The target was thioredoxin, a small protein that reduces disulfide bonds in other proteins. The site, approached here by a nanobody, consisted mostly of loops around an exposed tryptophan beside the active-site cysteines.

Target sequence: MSEDITSVDDQSFNSEVISCKGFVLVDFWAEWCRPCKSLMPYIEQLARDKKGKVKVCKFNVDGETDVPSKYGIQSIPTLIIFQDGKEIARKVGIINDLSSWVNNKIS

Starting nanobody sequence: QLQLVESGGGLVQAGGSMRLSCAASGFPSFYYQGWHRQAPGKQRELVAKIEGGNTYYDDSVKGRFTISRDNTKNTVYLQMNSLKVEDTAVYYCAAGVETPDDMKMYWGQGTQVTVSS

This is the structural model for those sequences.
């Protein structure tokens, strides 16, 4: 488990993501999702590289369904970037260059 | 319209048996099919799955539960034997349709299984 990634669920999403000032990236994933697992090392690297600039969270959709339903998560992995609690970007599926995508959205 | 519909839940005495069914309509072949459950106050957990032709069972149900698929009916079953009170939960059918870049998720609405002592 990466020490730079916060696991969130339906109960903690508001406090960890919505009430957080600044940028938060949320990775919606599941243990049985092979594309999700292939992306995880890059999420972990991003969390290390952007510590202090972007808070990185992961939401396991197997656990609870309220937040995934609210944000229309129909496919995983899905990455959502929040700024001051508001969604500013999302990417469905594996992304070729995660770091560049994030840098483009937070600049 | 792609849908998963669970059936077969209800009340059963400890030590009893029950079979859950998950009928899939409009689905192509699946890479992932599985059963998950959520007990009161707990996170949803994987119970059994068929993935790439292989079966997996959580240790808590191994030897008691059997997942199977009837290809002619596009239906997945969970046969539950030797039921225990701790098996009480809402059981959800799940399906995943994988592409190279993502997995599209489909969940049923759940069926309640209550095991009484």
């Amino acid at each position: 488990m990466s020490e730079d990634i916060t696991s969130v669920d339906d109960q903690s999403f508001n406090s960890e993501v919505i009430s957080c000032k600044g940028f938060v990236l949320v990775d919606f994933w599941a243990e049985w999702c092979r594309p999700c697992k292939s992306l995880m090392p890059y999420i972990e690297q991003l969390a290390r590289d952007k510590k202090g600039k972007v808070k990185v969270c992961k939401f396991n959709v197997d656990g609870e369904t309220d937040v995934p339903s609210k944000y229309g998560i129909q496919s995983i992995p899905t990455l959502i970037i929040f700024q001051d609690g508001k969604e500013i970007a999302r990417k469905v599926g594996i992304i070729n260059d995660l770091s560049s995508w994030v840098n483009n959205k937070i600049s | 319209q792609l849908q998963l519909v669970e059936s077969g839940g209800g009340l059963v005495q400890a030590g009893g048996s029950m079979r859950l069914s998950c009928a899939a309509s409009g689905f192509p072949s699946f890479y992932y099919q599985g059963w998950h459950r959520q007990a009161p106050g707990k996170q949803r957990e994987l119970v059994a799955k068929i993935e790439g032709g292989n079966t997996y069972y959580d240790d808590s149900v191994k030897g008691r539960f059997t997942i199977s698929r009837d290809n002619t009916k596009n239906t997945v079953y969970l046969q539950m034997n030797s039921l225990k009170v701790e098996d009480t939960a809402v059981y959800y059918c799940a399906a995943g349709v994988e592409t190279p870049d993502d997995m599209k998720m489909y969940w049923g609405q759940g069926t309640q299984v209550t095991v009484s002592s």

All structures and binding changes described here were computed predictions, not measurements. Residues are numbered sequentially along each chain, without an antibody numbering scheme.

In the starting model, the binder's CDR3 residues Asp101, Met103 and Met105 formed backbone-to-backbone hydrogen bonds with target Ile94, Ile76 and Gln74, respectively. Both methionines and CDR1 Tyr32 lay against target Trp32, while binder Glu98 formed a salt bridge with target Arg34. Each variant was compared with the parent sequence, meaning the best design up to that point.

Valine in place of Glu51, in CDR2, was predicted to strengthen binding. The glutamate had only grazed target Trp32, whereas valine packed against it, although binder Met105 lost contact with target Val61. A compact nonpolar side chain probably suited the indole ring better than a carboxylate did. This variant became the parent sequence.

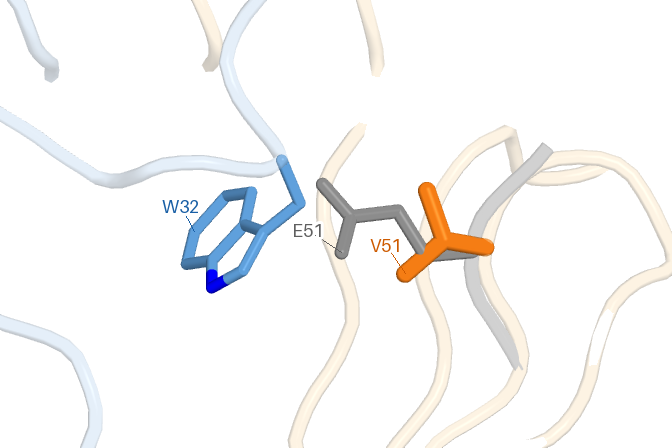
Valine (orange) in place of Glu51 (gray), with target Trp32 in blue. These views use one predicted model apiece and draw its polar contacts as dashes; only those that persist from model to model count as bonds in the text.

Tyrosine in place of Glu98 and isoleucine in place of Thr99, both in CDR3, greatly weakened predicted binding and were discarded. Glu98 had rested against target Arg34 and Pro35 and supplied the salt bridge, while Thr99 had hardly reached Pro35. Losing the charge pair was a plausible cause, but the variant could not be placed reliably on the target, and neither mutation was tested alone.

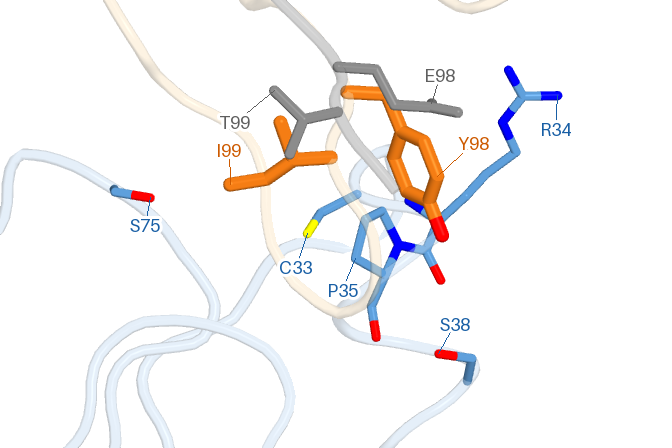
Tyrosine and isoleucine in place of Glu98 and Thr99, overlaid on the earlier pose near target Arg34 and Pro35.

Another CDR3 variant, with valine in place of Pro100 and serine in place of Met105, was predicted to weaken binding sharply and was dropped. No dependable pose emerged. Met105 had packed against target Trp32, Gln74 and Ile76, a surface that a short polar serine would struggle to cover. Pro100 had only brushed the target but may have helped shape the loop.

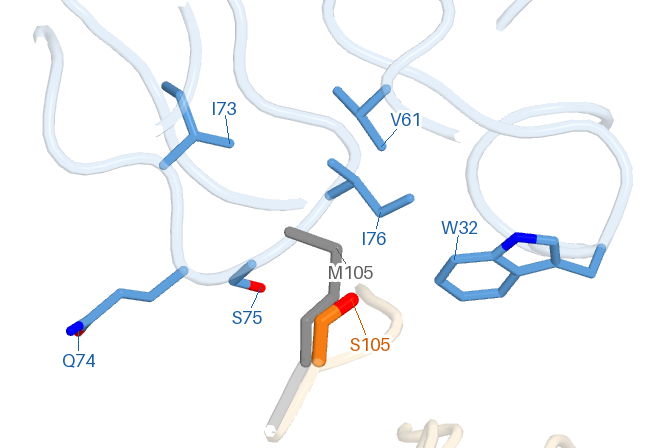
Serine in place of Met105, with target Trp32, Gln74 and Ile76.

Valine in place of Met103 left predicted binding about the same, so the parent sequence stood. Valine preserved the packing against target Trp32 and Cys33 and the backbone bond to Ile76, though a hydrogen bond with target Ser75 disappeared. This spot apparently accepted a shorter, branched hydrophobic residue as readily as methionine.

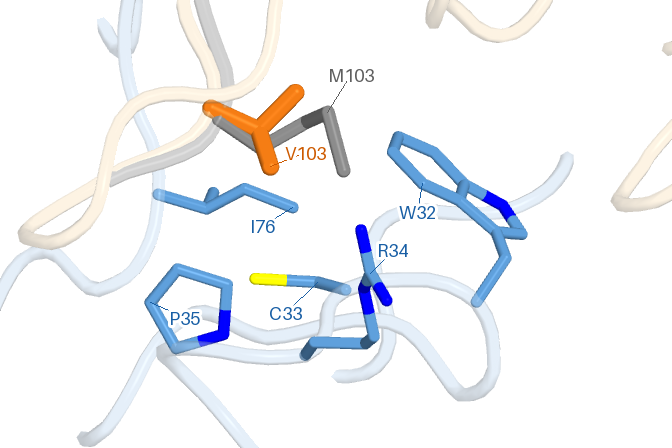
Valine in place of Met103, beside target Trp32, Cys33 and Ile76.

Leucine in place of Asp102, valine in place of Met103 and leucine in place of Met105 together strengthened predicted binding, and all were carried forward. Position 102 traded a hydrogen bond to target Ser75 for packing against Ser75 and Gly93. Val103 behaved as before, and Leu105 held on to target Gln74 but no longer packed against Trp32 or Ile76. Elsewhere, binder Gln43 and Lys49 reached target Asp10 and Asp62, respectively. Since the valine alone had been neutral, one or both leucines probably contributed, though their effects could not be separated.

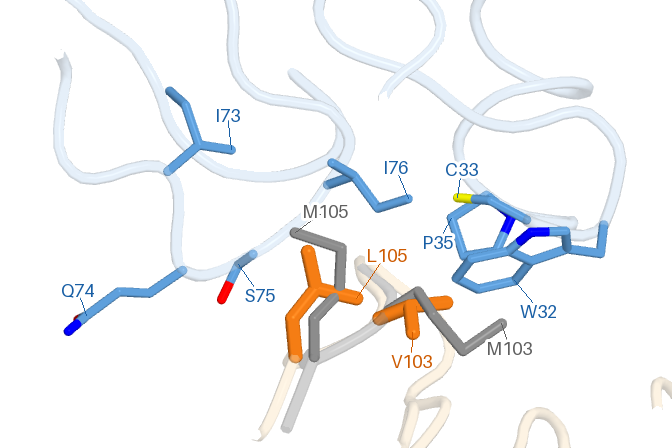
Valine and leucine in place of Met103 and Met105, with target Trp32, Cys33, Gln74 and Ile76.

With aspartate in place of Tyr31, in CDR1, and arginine in place of Leu102, predicted binding hardly moved, and neither was kept. Position 31 exchanged packing against target Trp32 for a salt bridge with Arg34, while Arg102 lay against target Ser75 and Val92. A new charge pair thus did not guarantee a gain, perhaps because exposed charges already interact well with water.

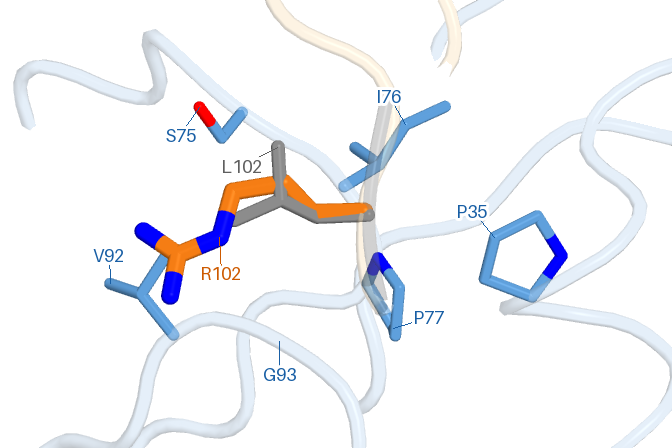
Arginine in place of Leu102, near target Ser75, Val92 and Gly93.

Serine in place of Leu105 was predicted to weaken binding, so leucine stayed. The backbone bond to target Gln74 survived, but the packing against that residue vanished, as did the contacts of framework Gln43 and Trp107 with target Asp10 and Thr65. This single mutation suggested that position 105 contributed through its side chain as well as its backbone.

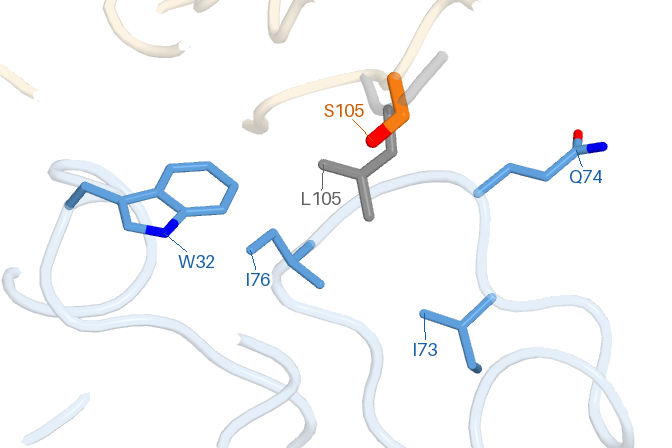
Serine in place of Leu105, with target Trp32, Ile73, Gln74 and Ile76.

Valine in place of Tyr31 strengthened predicted binding and entered the parent sequence. Valine itself only skimmed target Trp32, where the tyrosine had packed, so the local contact did not explain the gain. However, binder Leu105 now reached Trp32, and binder Gln43 exchanged its contact with target Asp10 for a hydrogen bond to Asp66. Removing the large ring may have let the nanobody settle differently.

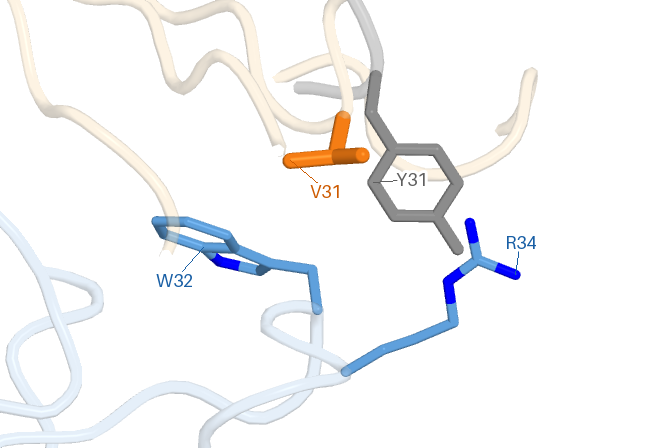
Valine in place of Tyr31, near target Trp32 and Arg34.

A variant combining glycine in place of Ser29, alanine in place of Val97 and arginine in place of Lys104 made no appreciable difference to predicted binding and was set aside. Position 29 in CDR1 and position 97 in CDR3 had no consistent target contact before or after. Either basic residue at 104 merely brushed target Gln74 and Ser75.

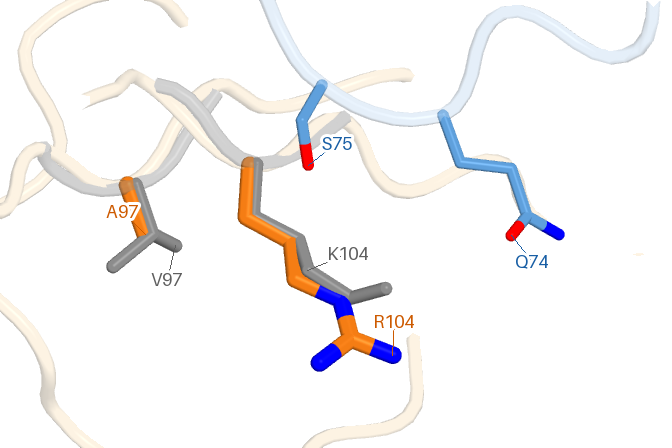
Arginine and alanine in place of Lys104 and Val97, with target Gln74 and Ser75.

Phenylalanine in place of Glu98, paired with tyrosine in place of Val103, was predicted to weaken binding severely. The variant had no trustworthy pose and was rejected. Phenylalanine could not reproduce the salt bridge with target Arg34, and tyrosine may have been too bulky for the space valine occupied against target Trp32 and Cys33. Either mutation could have been responsible.

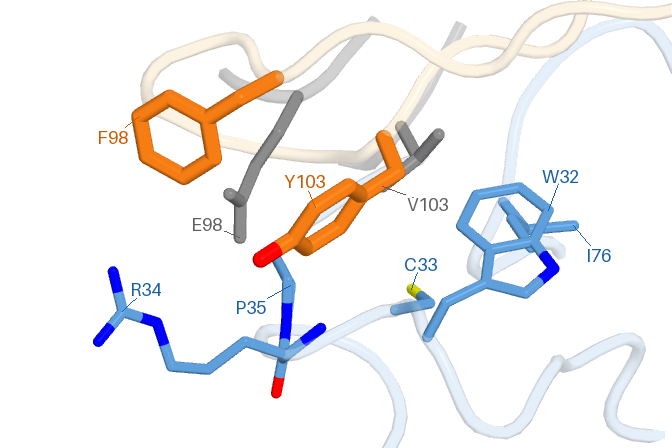
Phenylalanine and tyrosine in place of Glu98 and Val103, with target Trp32, Cys33 and Arg34.

On its own, arginine in place of Lys104 left predicted binding essentially unchanged, and lysine was retained. The mutation preserved the positive charge and the glancing contact with target Gln74 and Ser75, consistent with a position at the edge of the interface.

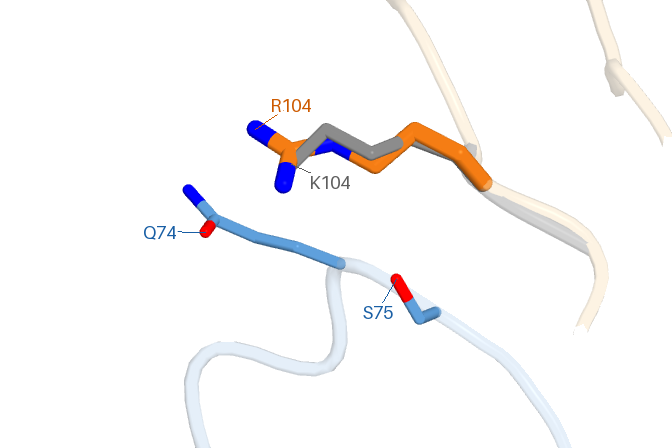
Arginine in place of Lys104, beside target Gln74 and Ser75.

Alanine in place of Val103 caused a large drop in predicted binding and was not adopted. Alanine still touched target Trp32 and made the backbone bond to Ile76, but it fell short of Cys33, and binder Leu105 lost its packing against Ile76. A new hydrogen bond from binder Glu98 to the backbone of target Arg34 did not compensate. A lone methyl group probably left this hydrophobic spot underfilled.

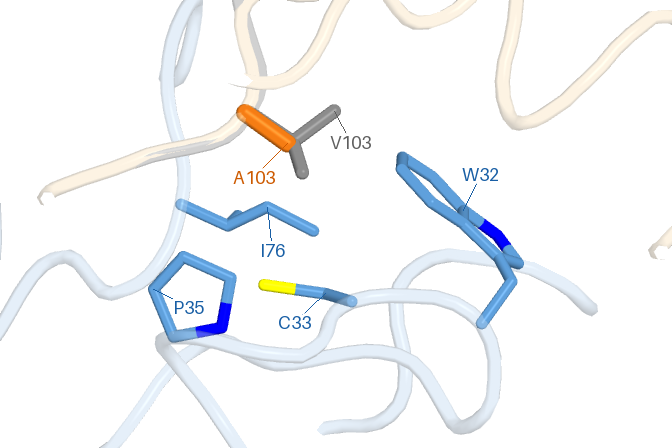
Alanine in place of Val103, with target Trp32, Cys33, Pro35 and Ile76.

Leucine in place of the binder's Tyr32 was predicted to be roughly neutral, leaving the parent sequence as it was. Leucine packed against target Trp32 as tyrosine had, although binder Leu105 slipped away from target Ile76. An aromatic ring therefore seemed dispensable at this CDR1 position when another sizeable nonpolar group replaced it.

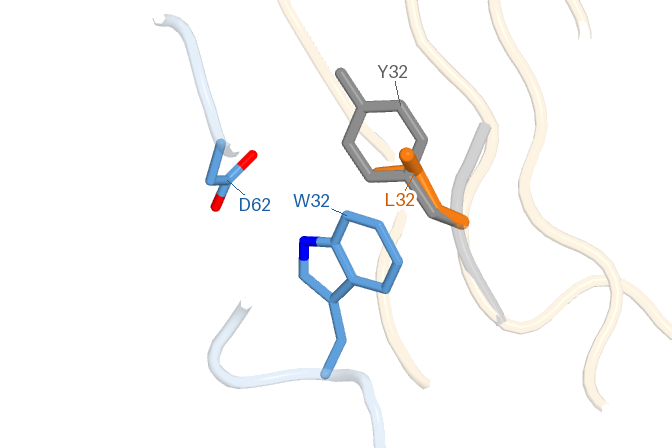
Leucine in place of binder Tyr32, near target Trp32 and Asp62.

Valine in place of Glu98, glutamine in place of Asp101 and asparagine in place of Leu105 gave far weaker predicted binding, and none was kept. Val98 lost the salt bridge with target Arg34 and scarcely reached Pro35. Asn105 gave up the packing against target Trp32, Gln74 and Ile76, and the framework lost contacts with target Thr65 and Asp66, despite a new hydrogen bond between binder Arg44 and Thr65. The backbone bonds at 101 and 105 persisted, pointing to lost side-chain interactions as the likelier cause.

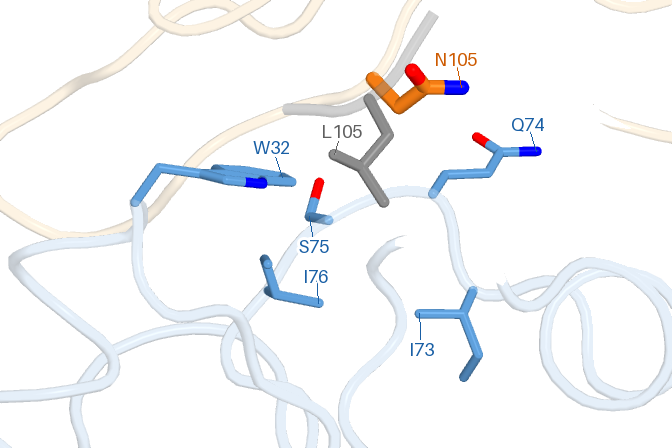
Asparagine in place of Leu105, with target Trp32, Gln74 and Ile76.

A variant carrying tyrosine in place of Val51, serine in place of Asp101 and tyrosine in place of Leu105 was predicted to weaken binding and was discarded. Tyr51 reached target Glu31 as well as Trp32, and Ser101 maintained the backbone bond to Ile94. Tyr105 kept its backbone bond and its contact with Trp32 but stopped packing against target Gln74 and Ile76. A flat ring may have fitted there less well than leucine, though the other mutations could also have mattered.

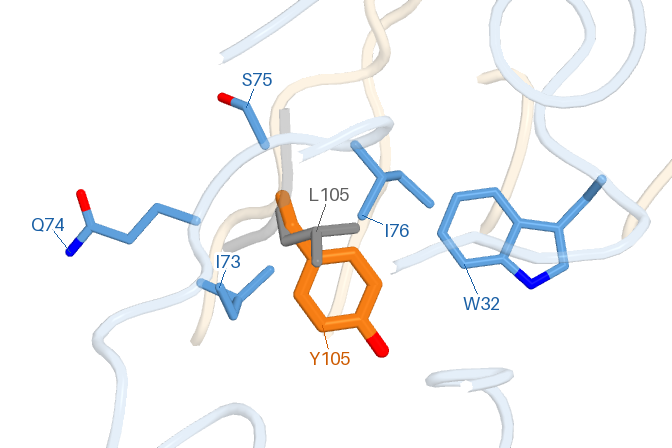
Tyrosine in place of Leu105, with target Trp32, Gln74 and Ile76.

With glutamate in place of Val103 and tyrosine in place of Leu105, predicted binding fell steeply, and the parent sequence was retained. The variant's position on the target was too uncertain for its contacts to be read. Burying a carboxylate where valine had met target Trp32 and Cys33 would probably be costly, and the tyrosine may have added to the loss.

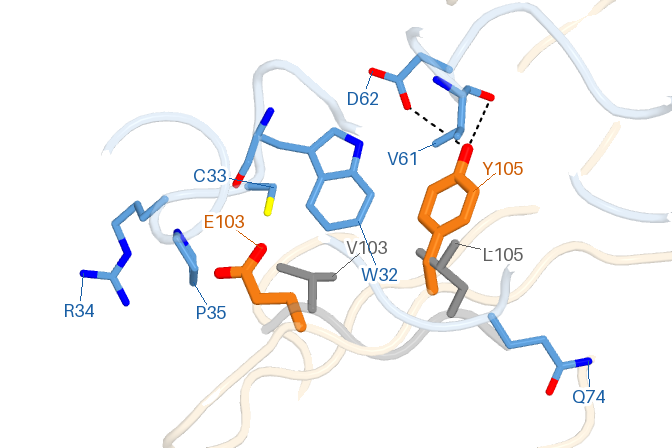
Glutamate and tyrosine in place of Val103 and Leu105, with target Trp32, Cys33 and Gln74.

Phenylalanine in place of Tyr32, together with alanine in place of Gly96 in CDR3, was predicted to strengthen binding, and both joined the parent sequence. Phe32 maintained the packing against target Trp32, while Ala96 reached the same residue from a position that had made no stable contact. Binder Glu98 lost its packing against target Pro35. The pair plausibly gave the tryptophan a more complete nonpolar enclosure.

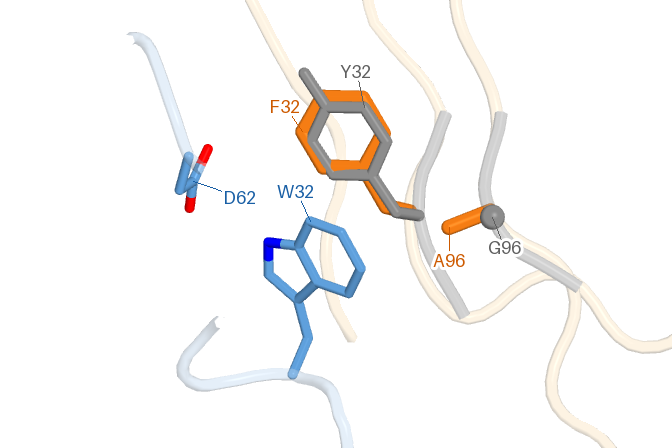
Phenylalanine and alanine in place of binder Tyr32 and Gly96, with target Trp32 and Asp62.

In this new background, alanine in place of Val103 weakened predicted binding, so valine remained. Contact with target Cys33 was again lost, and the gains made by binder Gln43 at target Asp10 and by binder Glu98 at target Arg34 and Pro35 did not make up the difference. The penalty was smaller than before, but it supported the same inference that alanine was too small.

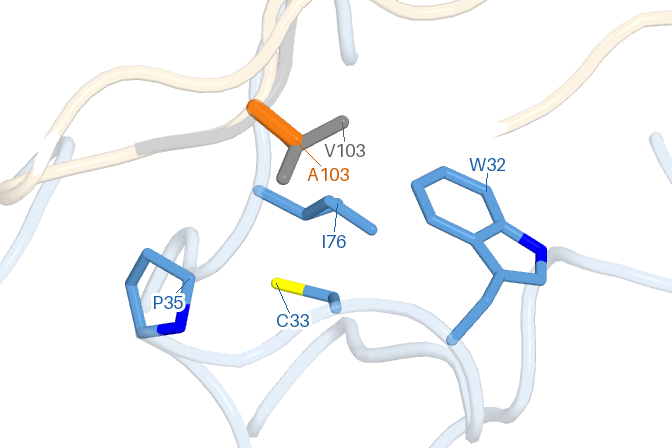
Alanine in place of Val103, beside target Trp32, Cys33 and Ile76.

Glycine in place of Ala96, a reversion, was predicted to weaken binding and was rejected. Without the methyl group, position 96 no longer held a contact with target Trp32. Because Phe32 stayed in place, this variant isolated a contribution from the alanine, most likely through packing and possibly also through a stiffer backbone.

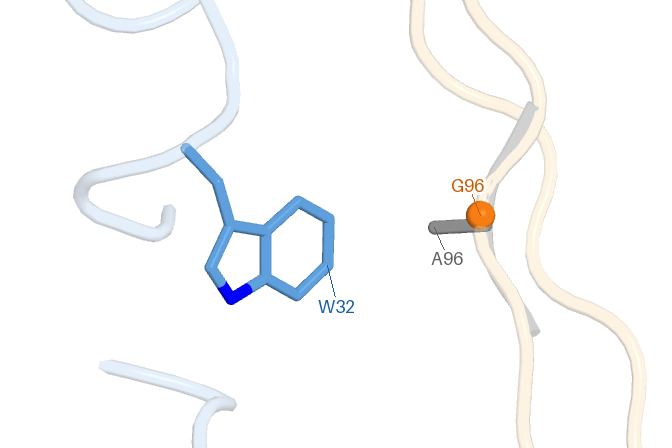
Glycine in place of Ala96, next to target Trp32.

The best design overall carried the new residues Val31, Phe32, Val51, Ala96, Leu102, Val103 and Leu105. It was predicted to bind far more strongly than the starting nanobody, and its interface was modelled with confidence.

Final sequence: QLQLVESGGGLVQAGGSMRLSCAASGFPSFVFQGWHRQAPGKQRELVAKIVGGNTYYDDSVKGRFTISRDNTKNTVYLQMNSLKVEDTAVYYCAAAVETPDLVKLYWGQGTQVTVSS

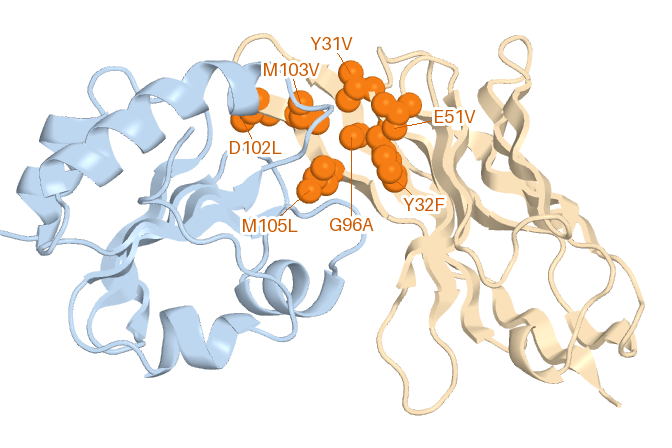
The final complex, with thioredoxin in pale blue, the nanobody in pale orange and the side chains that differ from the start as orange spheres.

Taken together, the predictions favored surrounding target Trp32 with nonpolar side chains, supplied by binder positions 31, 32, 51, 96, 103 and 105. Single mutations supported valine at 31 and 51 and alanine at 96, while position 32 accepted either an aromatic residue or leucine. Position 103 did best with a medium-sized hydrophobic residue, valine or methionine, that also reached target Cys33. Leucine suited position 105, where it spanned target Trp32, Gln74 and Ile76.

Around this core, the favored designs kept CDR3 backbone bonds to target Gln74, Ile76 and Ile94, along with a glutamate at 98 facing target Arg34. That glutamate was never replaced alone, but every variant lacking it had much weaker predicted binding. In the final model, binder Leu102 covered target Ser75 and Gly93, binder Lys49 paired with target Asp62, and the framework met target Gln11, Thr65 and Asp66. The mutations tried at 29, 97 and 104 offered little. The predictions argued directly against alanine at 103, serine at 105 and glycine at 96 and, less certainly, against a charged or aromatic residue at 103 and asparagine or tyrosine at 105.